Target, the ATP-dependent Clp protease adaptor ClpS from a Bacteroidota bacterium: MNADYINNPKMDEASSKRGGLNKFLILHNDDFHTFDYVVDALVEVCNHDSAQAEQCAYIAHYKGKCDIKKGRFDKLNVMKQELLEKELIVTIE

Starting design, an 87-residue minibinder: SSEEELKKELEEFKKEILKRLKELHKKIDEIKKNKEKFTKEQINKIIDEMIDIYNLLRQLSSKNKDEIREIVKELRKKVDELVKKIQ

The two are predicted to dock like this:
């Protein structure tokens, strides 16, 4: 039983694809930071290029929130903590 | 090489468009504060058009030379039209 789950890459990958491992890092609008501050944070933490970072900051500013990264919780949580240290409002959903 | 030249030209084009988008951001913020010239619905449409421009800009790095030429043409058109709209 345990050997099948541990040594079976298909089973692990199938578990990942059942939707429990695909999360979204969400940037929320705030009233305190400039557009450029948010853009720079996204480039630095999420490895966005300038066009993507500007788009995400723009959407968050005018629409209230923006999906900025998709992935596994453990990867997104590292980015979340770094963005929280920069005082941005972010969640994983 | 000609591939290196295309890459440089593309980066300069992206830089030009991003600069123009930054100027448009300033004008949109001013328009939202004033609201004398545009309705809320018109402002929301302008915001969506800006988002579409960013979507096109992000596609450039994944496209071939012919597709890049068409997207560059479309980007210039969309930015020019938006500038005229919010003059």
């Amino acid at each position: 039983m345990n050997a099948d789950y541990i040594n079976n890459p298909k089973m692990d990958e199938a578990s990942s694809k059942r939707g429990g491992l695909n999360k979204f890092l969400i940037l929320h609008n705030d009233d305190f930071h400039t557009f450029d501050y948010v853009v720079d944070a996204l480039v630095e933490v999420c490895n966005h290029d300038s066009a993507q970072a500007e788009q995400c900051a723009y959407i968050a500013h005018y629409k209230g929130k923006c999906d900025i990264k998709k992935g596994r919780f453990d990867k997104l949580n590292v980015m979340k903590q770094e963005l929280l240290e920069k005082e941005l409002i972010v969640t994983i959903e | 090489s000609s591939e290196e030249e295309l890459k440089k030209e593309l980066e300069e084009f992206k830089k030009e468009i991003l600069k123009r988008l930054k100027e448009l951001h300033k004008k949109i913020d001013e328009i939202k504060k004033n609201k004398e010239k545009f309705t809320k619905e018109q402002i929301n449409k302008i915001i969506d058009e800006m988002i579409d421009i960013y979507n096109l800009l992000r596609q450039l790095s994944s496209k071939n030379k012919d597709e890049i030429r068409e997207i560059v043409k479309e980007l210039r058109k969309k930015v020019d039209e938006l500038v005229k709209k919010i003059q």

The site on ClpS is mostly helical. It has an aromatic patch (F35, Y58, Y62), acidic residues (D36, D49, E54), a stretch of small or polar side chains (S50, A51, Q52, Q55) and the basic K63. The binder meets it with two helices: helix 1 runs from target S50 past F35 to Y62, and helix 2 returns along Y58 and Q55 to A51. All structures and binding effects here are a model's presumably sensible estimates, and none has been measured.

## Round 1: K32E

K32E is predicted to leave binding essentially unchanged. On binder helix 1, K32 rests against target Y62, and glutamate does the same. The contact survives a charge reversal, so it probably depends little on the charged tip. The starting sequence remains the working design.

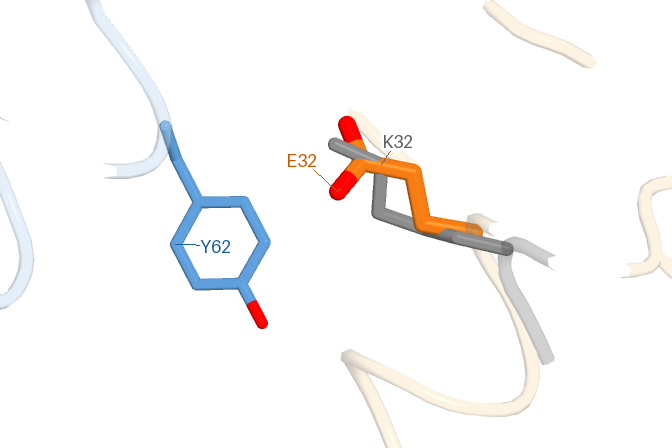
K32E beside target Y62, with the old side chain in gray, the new one in orange and the target in blue. In every panel, a dashed line is a polar contact in that particular model; the text goes by what most predictions agree on, which may be fewer bonds.

## Round 2: L18I+D48E

This pair is predicted to diminish binding and is dropped. On helix 1, I18 keeps leucine's contacts with target S50 and A51 and adds E54, while on helix 2, E48 preserves the salt bridge to target K63. Nearby, binder K22 gains a salt bridge to target E54, and binder Y54 loses its hydrogen bond to that glutamate while settling against target Y58. Even conservative changes can rearrange their neighbours, though the cost cannot be assigned to either one.

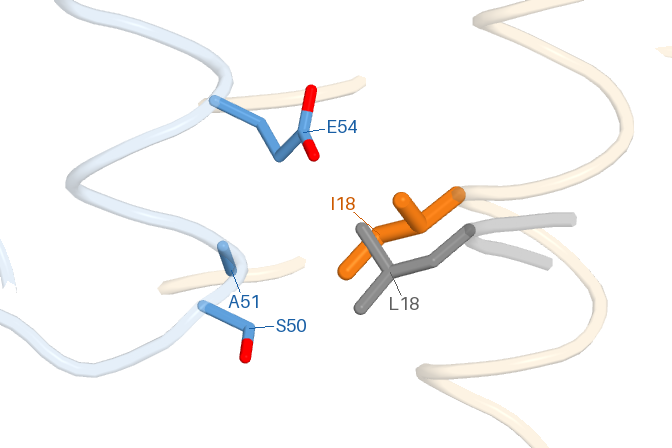
L18I with target S50, A51 and E54.

## Round 3: K22R+N44E

K22R+N44E is predicted to boost binding. On helix 1, K22 forms a salt bridge with target D36. Arginine keeps it, also pairs with target E54 and lies against target F35. Its broad, flat guanidinium group seems well suited to spanning acids beside an aromatic ring. Binder H25 also gains a backbone hydrogen bond to target Y62, and binder Y54 gains contact with target Y58.

Position 44, on helix 2, has no lasting target contact before or after. That points to R22 as the likelier cause, although it is not tested alone. Both changes enter the working design.

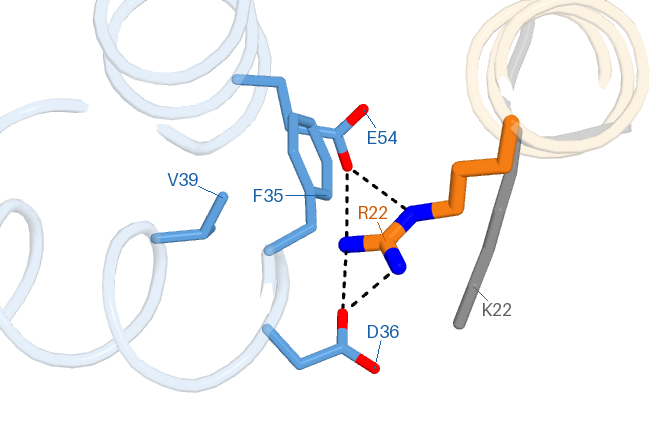
K22R among target F35, D36, V39 and E54.

## Round 4: R58E

Reversing this charge is predicted to diminish binding. On helix 2, R58 lies along target A51 and Q52 and hydrogen bonds to Q55. Glutamate only grazes Q52 and Q55, and binder I51 loses its backbone hydrogen bond to target Q55. The shorter side chain presumably lacks arginine's reach and its hydrogen bond donors, so R58 stays.

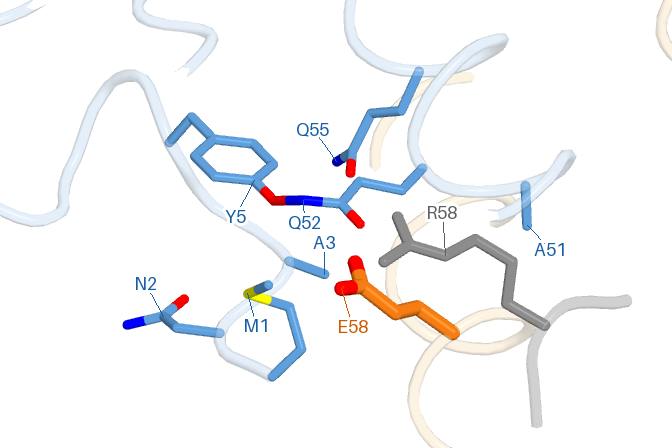
R58E with target A51, Q52, Q55 and residues near the target's N-terminus.

## Round 5: I51F+Y54K

Together these are predicted to diminish binding sharply, and neither is kept. Both sit in the middle of helix 2's contact face, where I51 touches target Y58 and I59, and Y54 covers target E54, Q55 and Y58 with a hydrogen bond to E54. The variant cannot be placed reliably, so there are no new contacts to read. Phenylalanine may crowd the interface, lysine may fail to replace the ring's surface, or both.

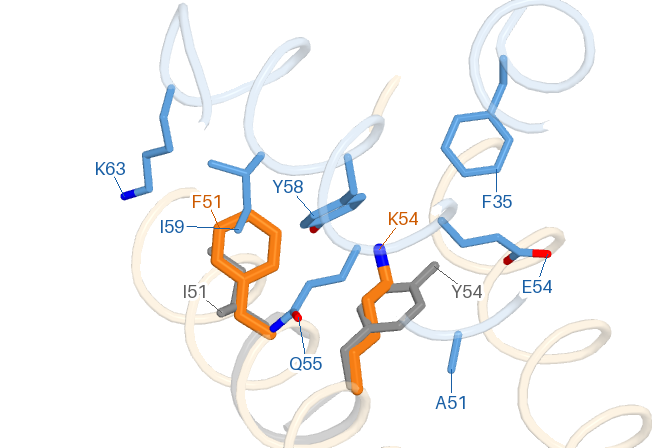
I51F+Y54K laid onto the earlier design's pose, near target E54, Q55, Y58 and I59.

## Round 6: K32E+L57F

The prediction for K32E+L57F is diminished binding, so the working design stands. E32 still touches target Y62, and F57 on helix 2 meets target A51 as leucine does. Binder I51 picks up target K63, but L18 loses target S50 and E54, and binder H25 loses its backbone hydrogen bond to target Y62. Since K32E alone is neutral in the starting design, suspicion falls on F57, whose bulk may nudge helix 1 away.

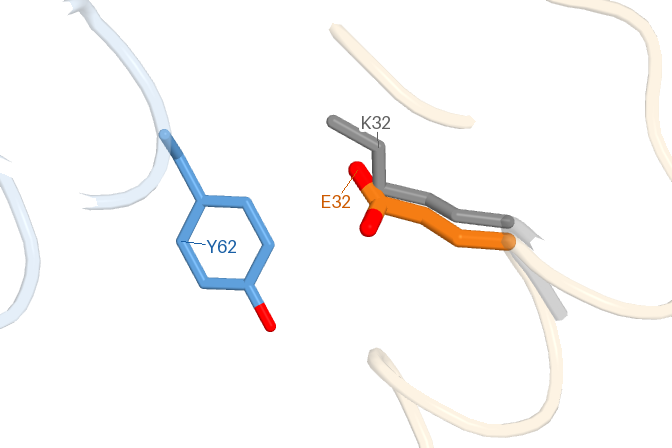
The K32E change next to target Y62.

## Round 7: I47Y+I51H

I47Y+I51H is predicted to diminish binding greatly and is discarded. On helix 2, Y47 retains the contacts with target Y58 and Y62 and adds a backbone hydrogen bond to Y58. H51 still meets target Y58 and I59 but loses the backbone hydrogen bond to Q55. On helix 1, H25 and D29 lose their hydrogen bonds to target Y62, and binder I28 parts from it. Rings in place of these isoleucines may keep the helices from seating together, though their separate effects are unknown.

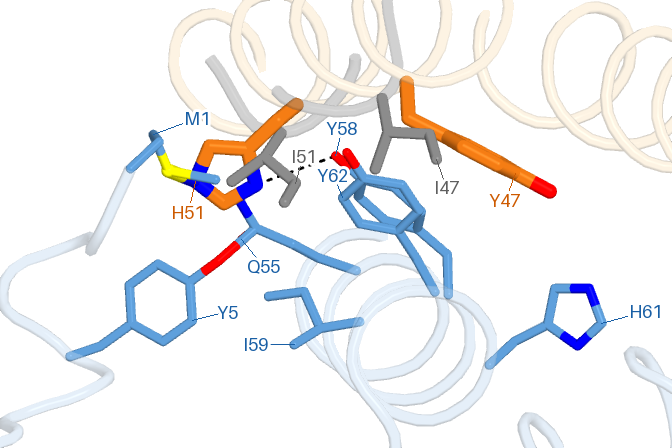
I47Y+I51H facing target Q55, Y58, I59 and Y62.

## Round 8: R22L

Leucine here is predicted to diminish binding steeply. It keeps arginine's contact with target F35 but cannot form the salt bridges to D36 and E54. Hydrogen bonds from binder H25 to target Y62 and from binder D29 to target H61 also disappear. Hydrophobic contact alone appears insufficient at this position, and R22 is retained.

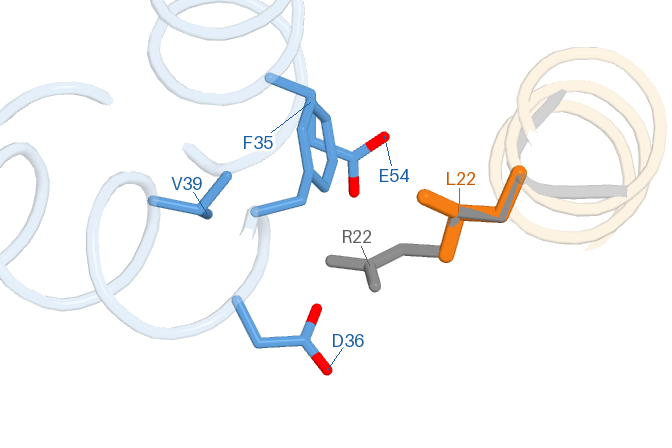
R22L with target F35, D36, V39 and E54.

## Round 9: H25M

H25M is predicted to boost binding and joins the working design. On helix 1, histidine touches target F35 and Y62. Methionine keeps these contacts and the backbone hydrogen bond to Y62, and also reaches Y58. A flexible, nonpolar chain plausibly fits among these rings better than a polar imidazole. Binder I47 gains a backbone hydrogen bond to target Y58, while binder K32 leaves target Y62.

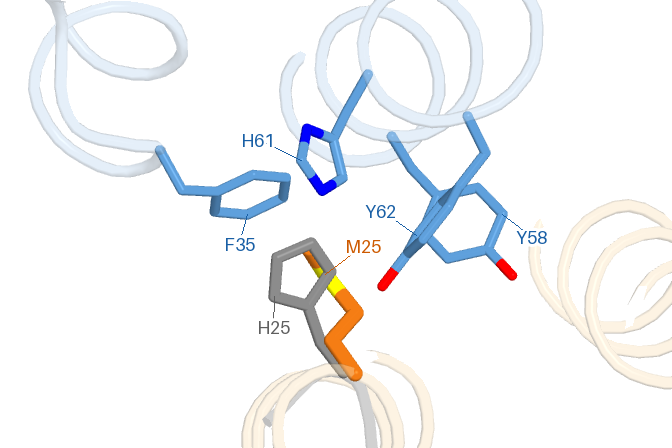
H25M among target F35, Y58, H61 and Y62.

## Round 10: R58D

Aspartate at binder position 58 is predicted to diminish binding. Arginine's contacts with target A51, Q52 and Q55 vanish, and the new carboxylate sits near target D49, where repulsion is likely. Binder R22 gains some packing against target E54, but binder I51 again loses its backbone hydrogen bond to target Q55. Both acids tried here give up much of what arginine does, and R58 remains.

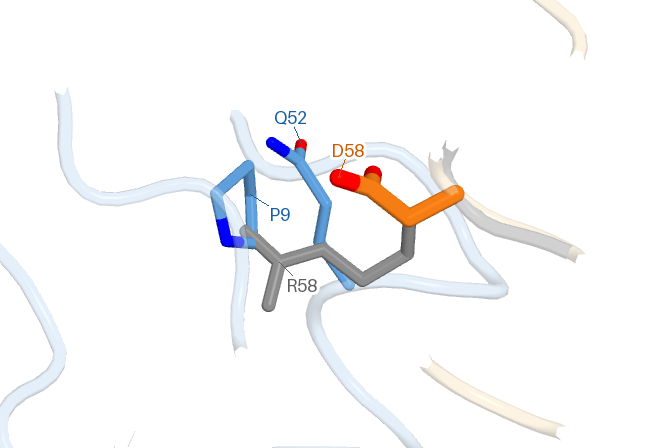
R58D near target P9 and Q52, with the old binder laid onto the new pose.

## Round 11: R22V+M25I

This combination is predicted to diminish binding severely and is set aside. It removes R22's salt bridges to target D36 and E54 and replaces the methionine lying among target F35, Y58 and Y62. No trustworthy pose emerges, so this round cannot show how either β-branched residue sits or which costs more.

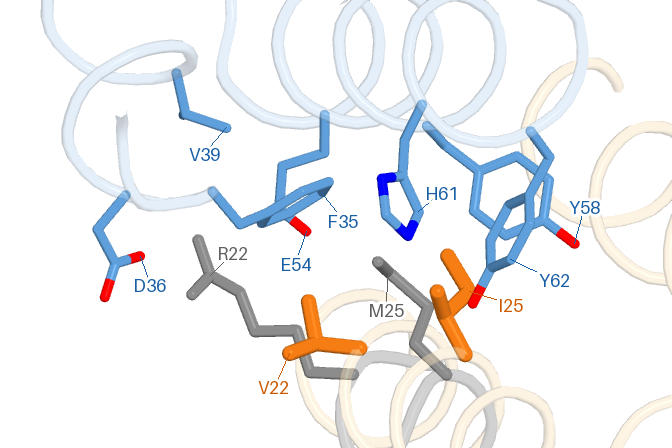
R22V+M25I laid onto the earlier design's pose, with target F35, D36, E54, Y58 and Y62.

## Round 12: R22V

On its own, R22V is also predicted to diminish binding severely, again leaving the binder's placement uncertain. Valine has neither the length nor the charge to engage target D36 and E54. This change is enough to produce a loss like that of round 11, which leaves the effect of M25I unresolved. R22 stays.

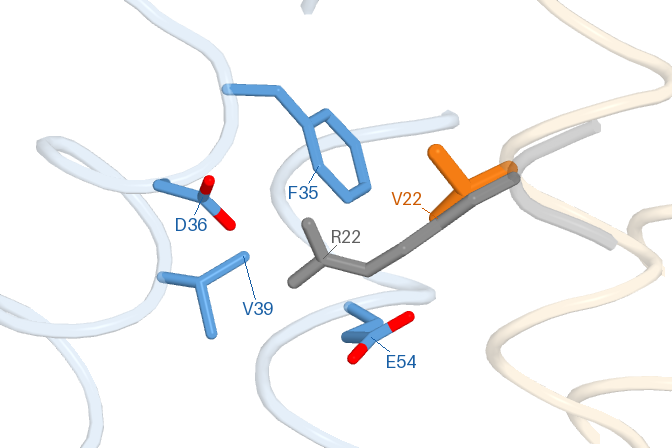
R22V overlaid on the earlier design's pose, beside target F35, D36, V39 and E54.

## Round 13: R22A

Trimming R22 to alanine is predicted to diminish binding heavily, and no reliable pose results. If valine's branching were the only problem, a small, helix-friendly residue should relieve it. The likelier explanation is the loss of arginine's interactions with target F35, D36 and E54, and the change is rejected.

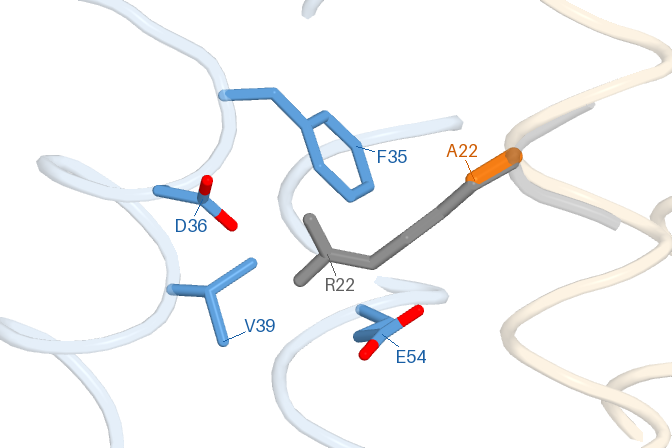
R22A placed on the earlier design's pose, with target F35, D36, V39 and E54.

## Round 14: M50V

M50V is predicted to boost binding and is carried forward. On helix 2, both methionine and valine sit against target Y58, so the contacts do not explain the gain. A compact side chain with less flexibility to lose might help, but that is conjecture.

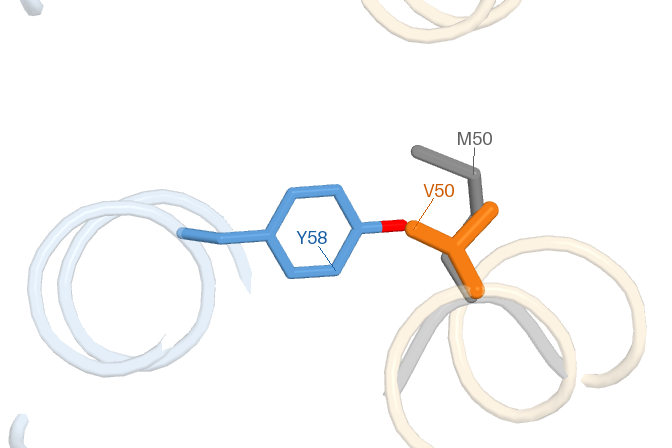
M50V against target Y58.

## Round 15: R22W

Tryptophan at binder position 22 is predicted to diminish binding drastically, and the complex has no dependable pose. An indole could in principle lie against target F35, but it cannot replace the salt bridges to D36 and E54. Size seems no substitute for charge, so the working design keeps R22.

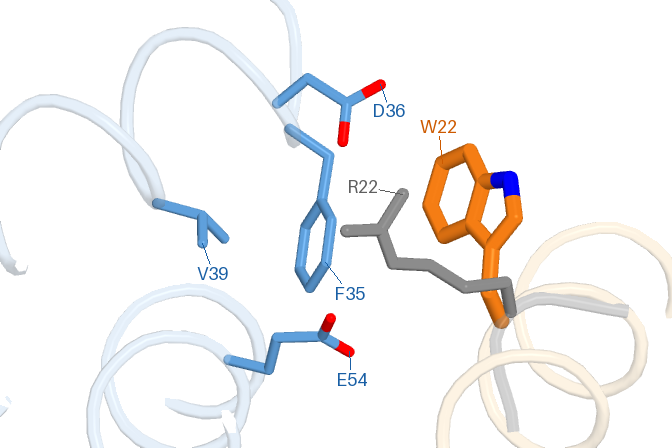
R22W laid onto the earlier design's pose, near target F35, D36, V39 and E54.

## Round 16: Y54T

Y54T is predicted to diminish binding by a wide margin and is not adopted. The binder's tyrosine spans target E54, Q55 and Y58, whereas threonine touches Q55 and Y58, hydrogen bonds to Q55 and misses E54. Binder I47 loses its hold on target Y58, and binder I51 its backbone hydrogen bond to target Q55. New contacts from binder L21, I51 and R58 to target Y58, K63 and Q55, respectively, suggest an interface shifting around the missing ring without making up for it.

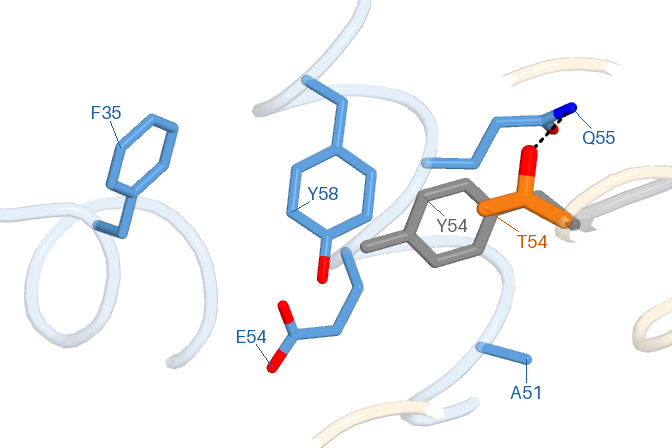
Y54T with target F35, A51, E54, Q55 and Y58.

## Round 17: M25V+N55Y

These changes are predicted to diminish binding, and both are left out. By now M25 reaches target F35, Y58, H61 and Y62, and the shorter valine loses F35 and H61. On helix 2, Y55 leans on target Q55 but lacks asparagine's hydrogen bond to it. Either loss could account for the result.

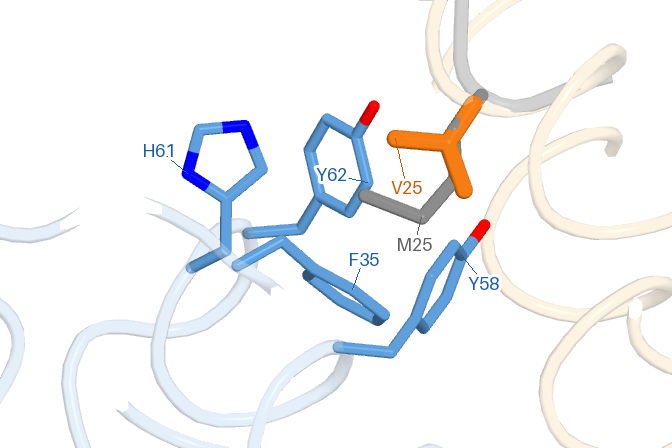
M25V among target F35, Y58, H61 and Y62.

## Round 18: Y54L

Y54L is predicted to diminish binding strongly, so Y54 stays. Like threonine, leucine keeps target Q55 and Y58 but loses E54. Binder I51 again gives up its backbone hydrogen bond to target Q55 and touches K63, while binder R58 settles against target Q55. With polar and nonpolar replacements both faring poorly, tyrosine's length and flat shape probably matter.

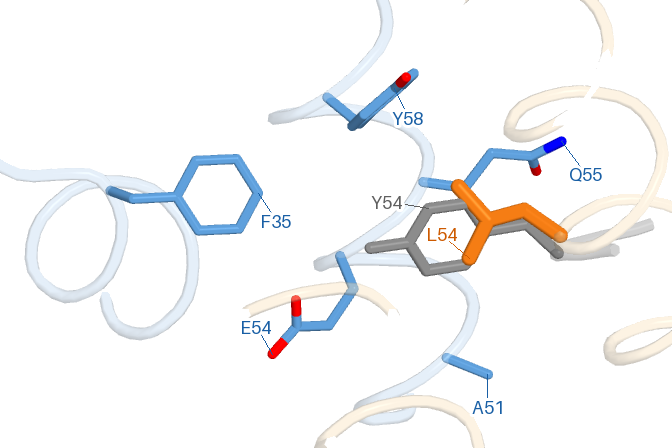
Y54L with target F35, A51, E54, Q55 and Y58.

## The final design and what ClpS wants

The best design carries K22R+H25M+N44E+M50V. Together these are predicted to boost binding greatly over the start, with a confidently modelled interface.

Final sequence: SSEEELKKELEEFKKEILKRLRELMKKIDEIKKNKEKFTKEQIEKIIDEVIDIYNLLRQLSSKNKDEIREIVKELRKKVDELVKKIQ

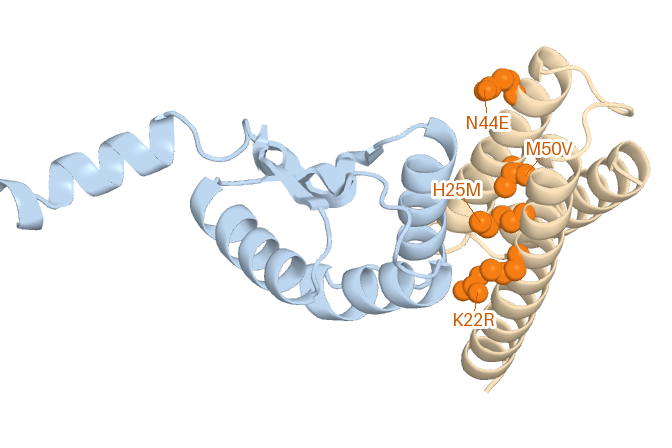
The whole final complex, with the target in pale blue, the binder in pale orange and side chains that differ from the start as orange spheres.

On helix 1, the predictions favor arginine at 22, linking target D36 and E54 beside F35, and a long, flexible, nonpolar residue such as methionine at 25 in the aromatic patch. On helix 2, they favor tyrosine at 54 across target E54, Q55 and Y58, aliphatic residues around target Y58 (binder I47, V50 and I51), and hydrogen bonding to target Q55 (binder N55 and R58). The final model also has salt bridges from binder K14 to target D49 and from binder E44 and D48 to target K63, though none is tested in isolation.

The predictions argue against uncharged replacements for binder R22, small or aliphatic ones for Y54, and acids at 58. Rings at binder positions 47, 51, 55 and 57 also look unfavorable, but that evidence comes only from paired changes.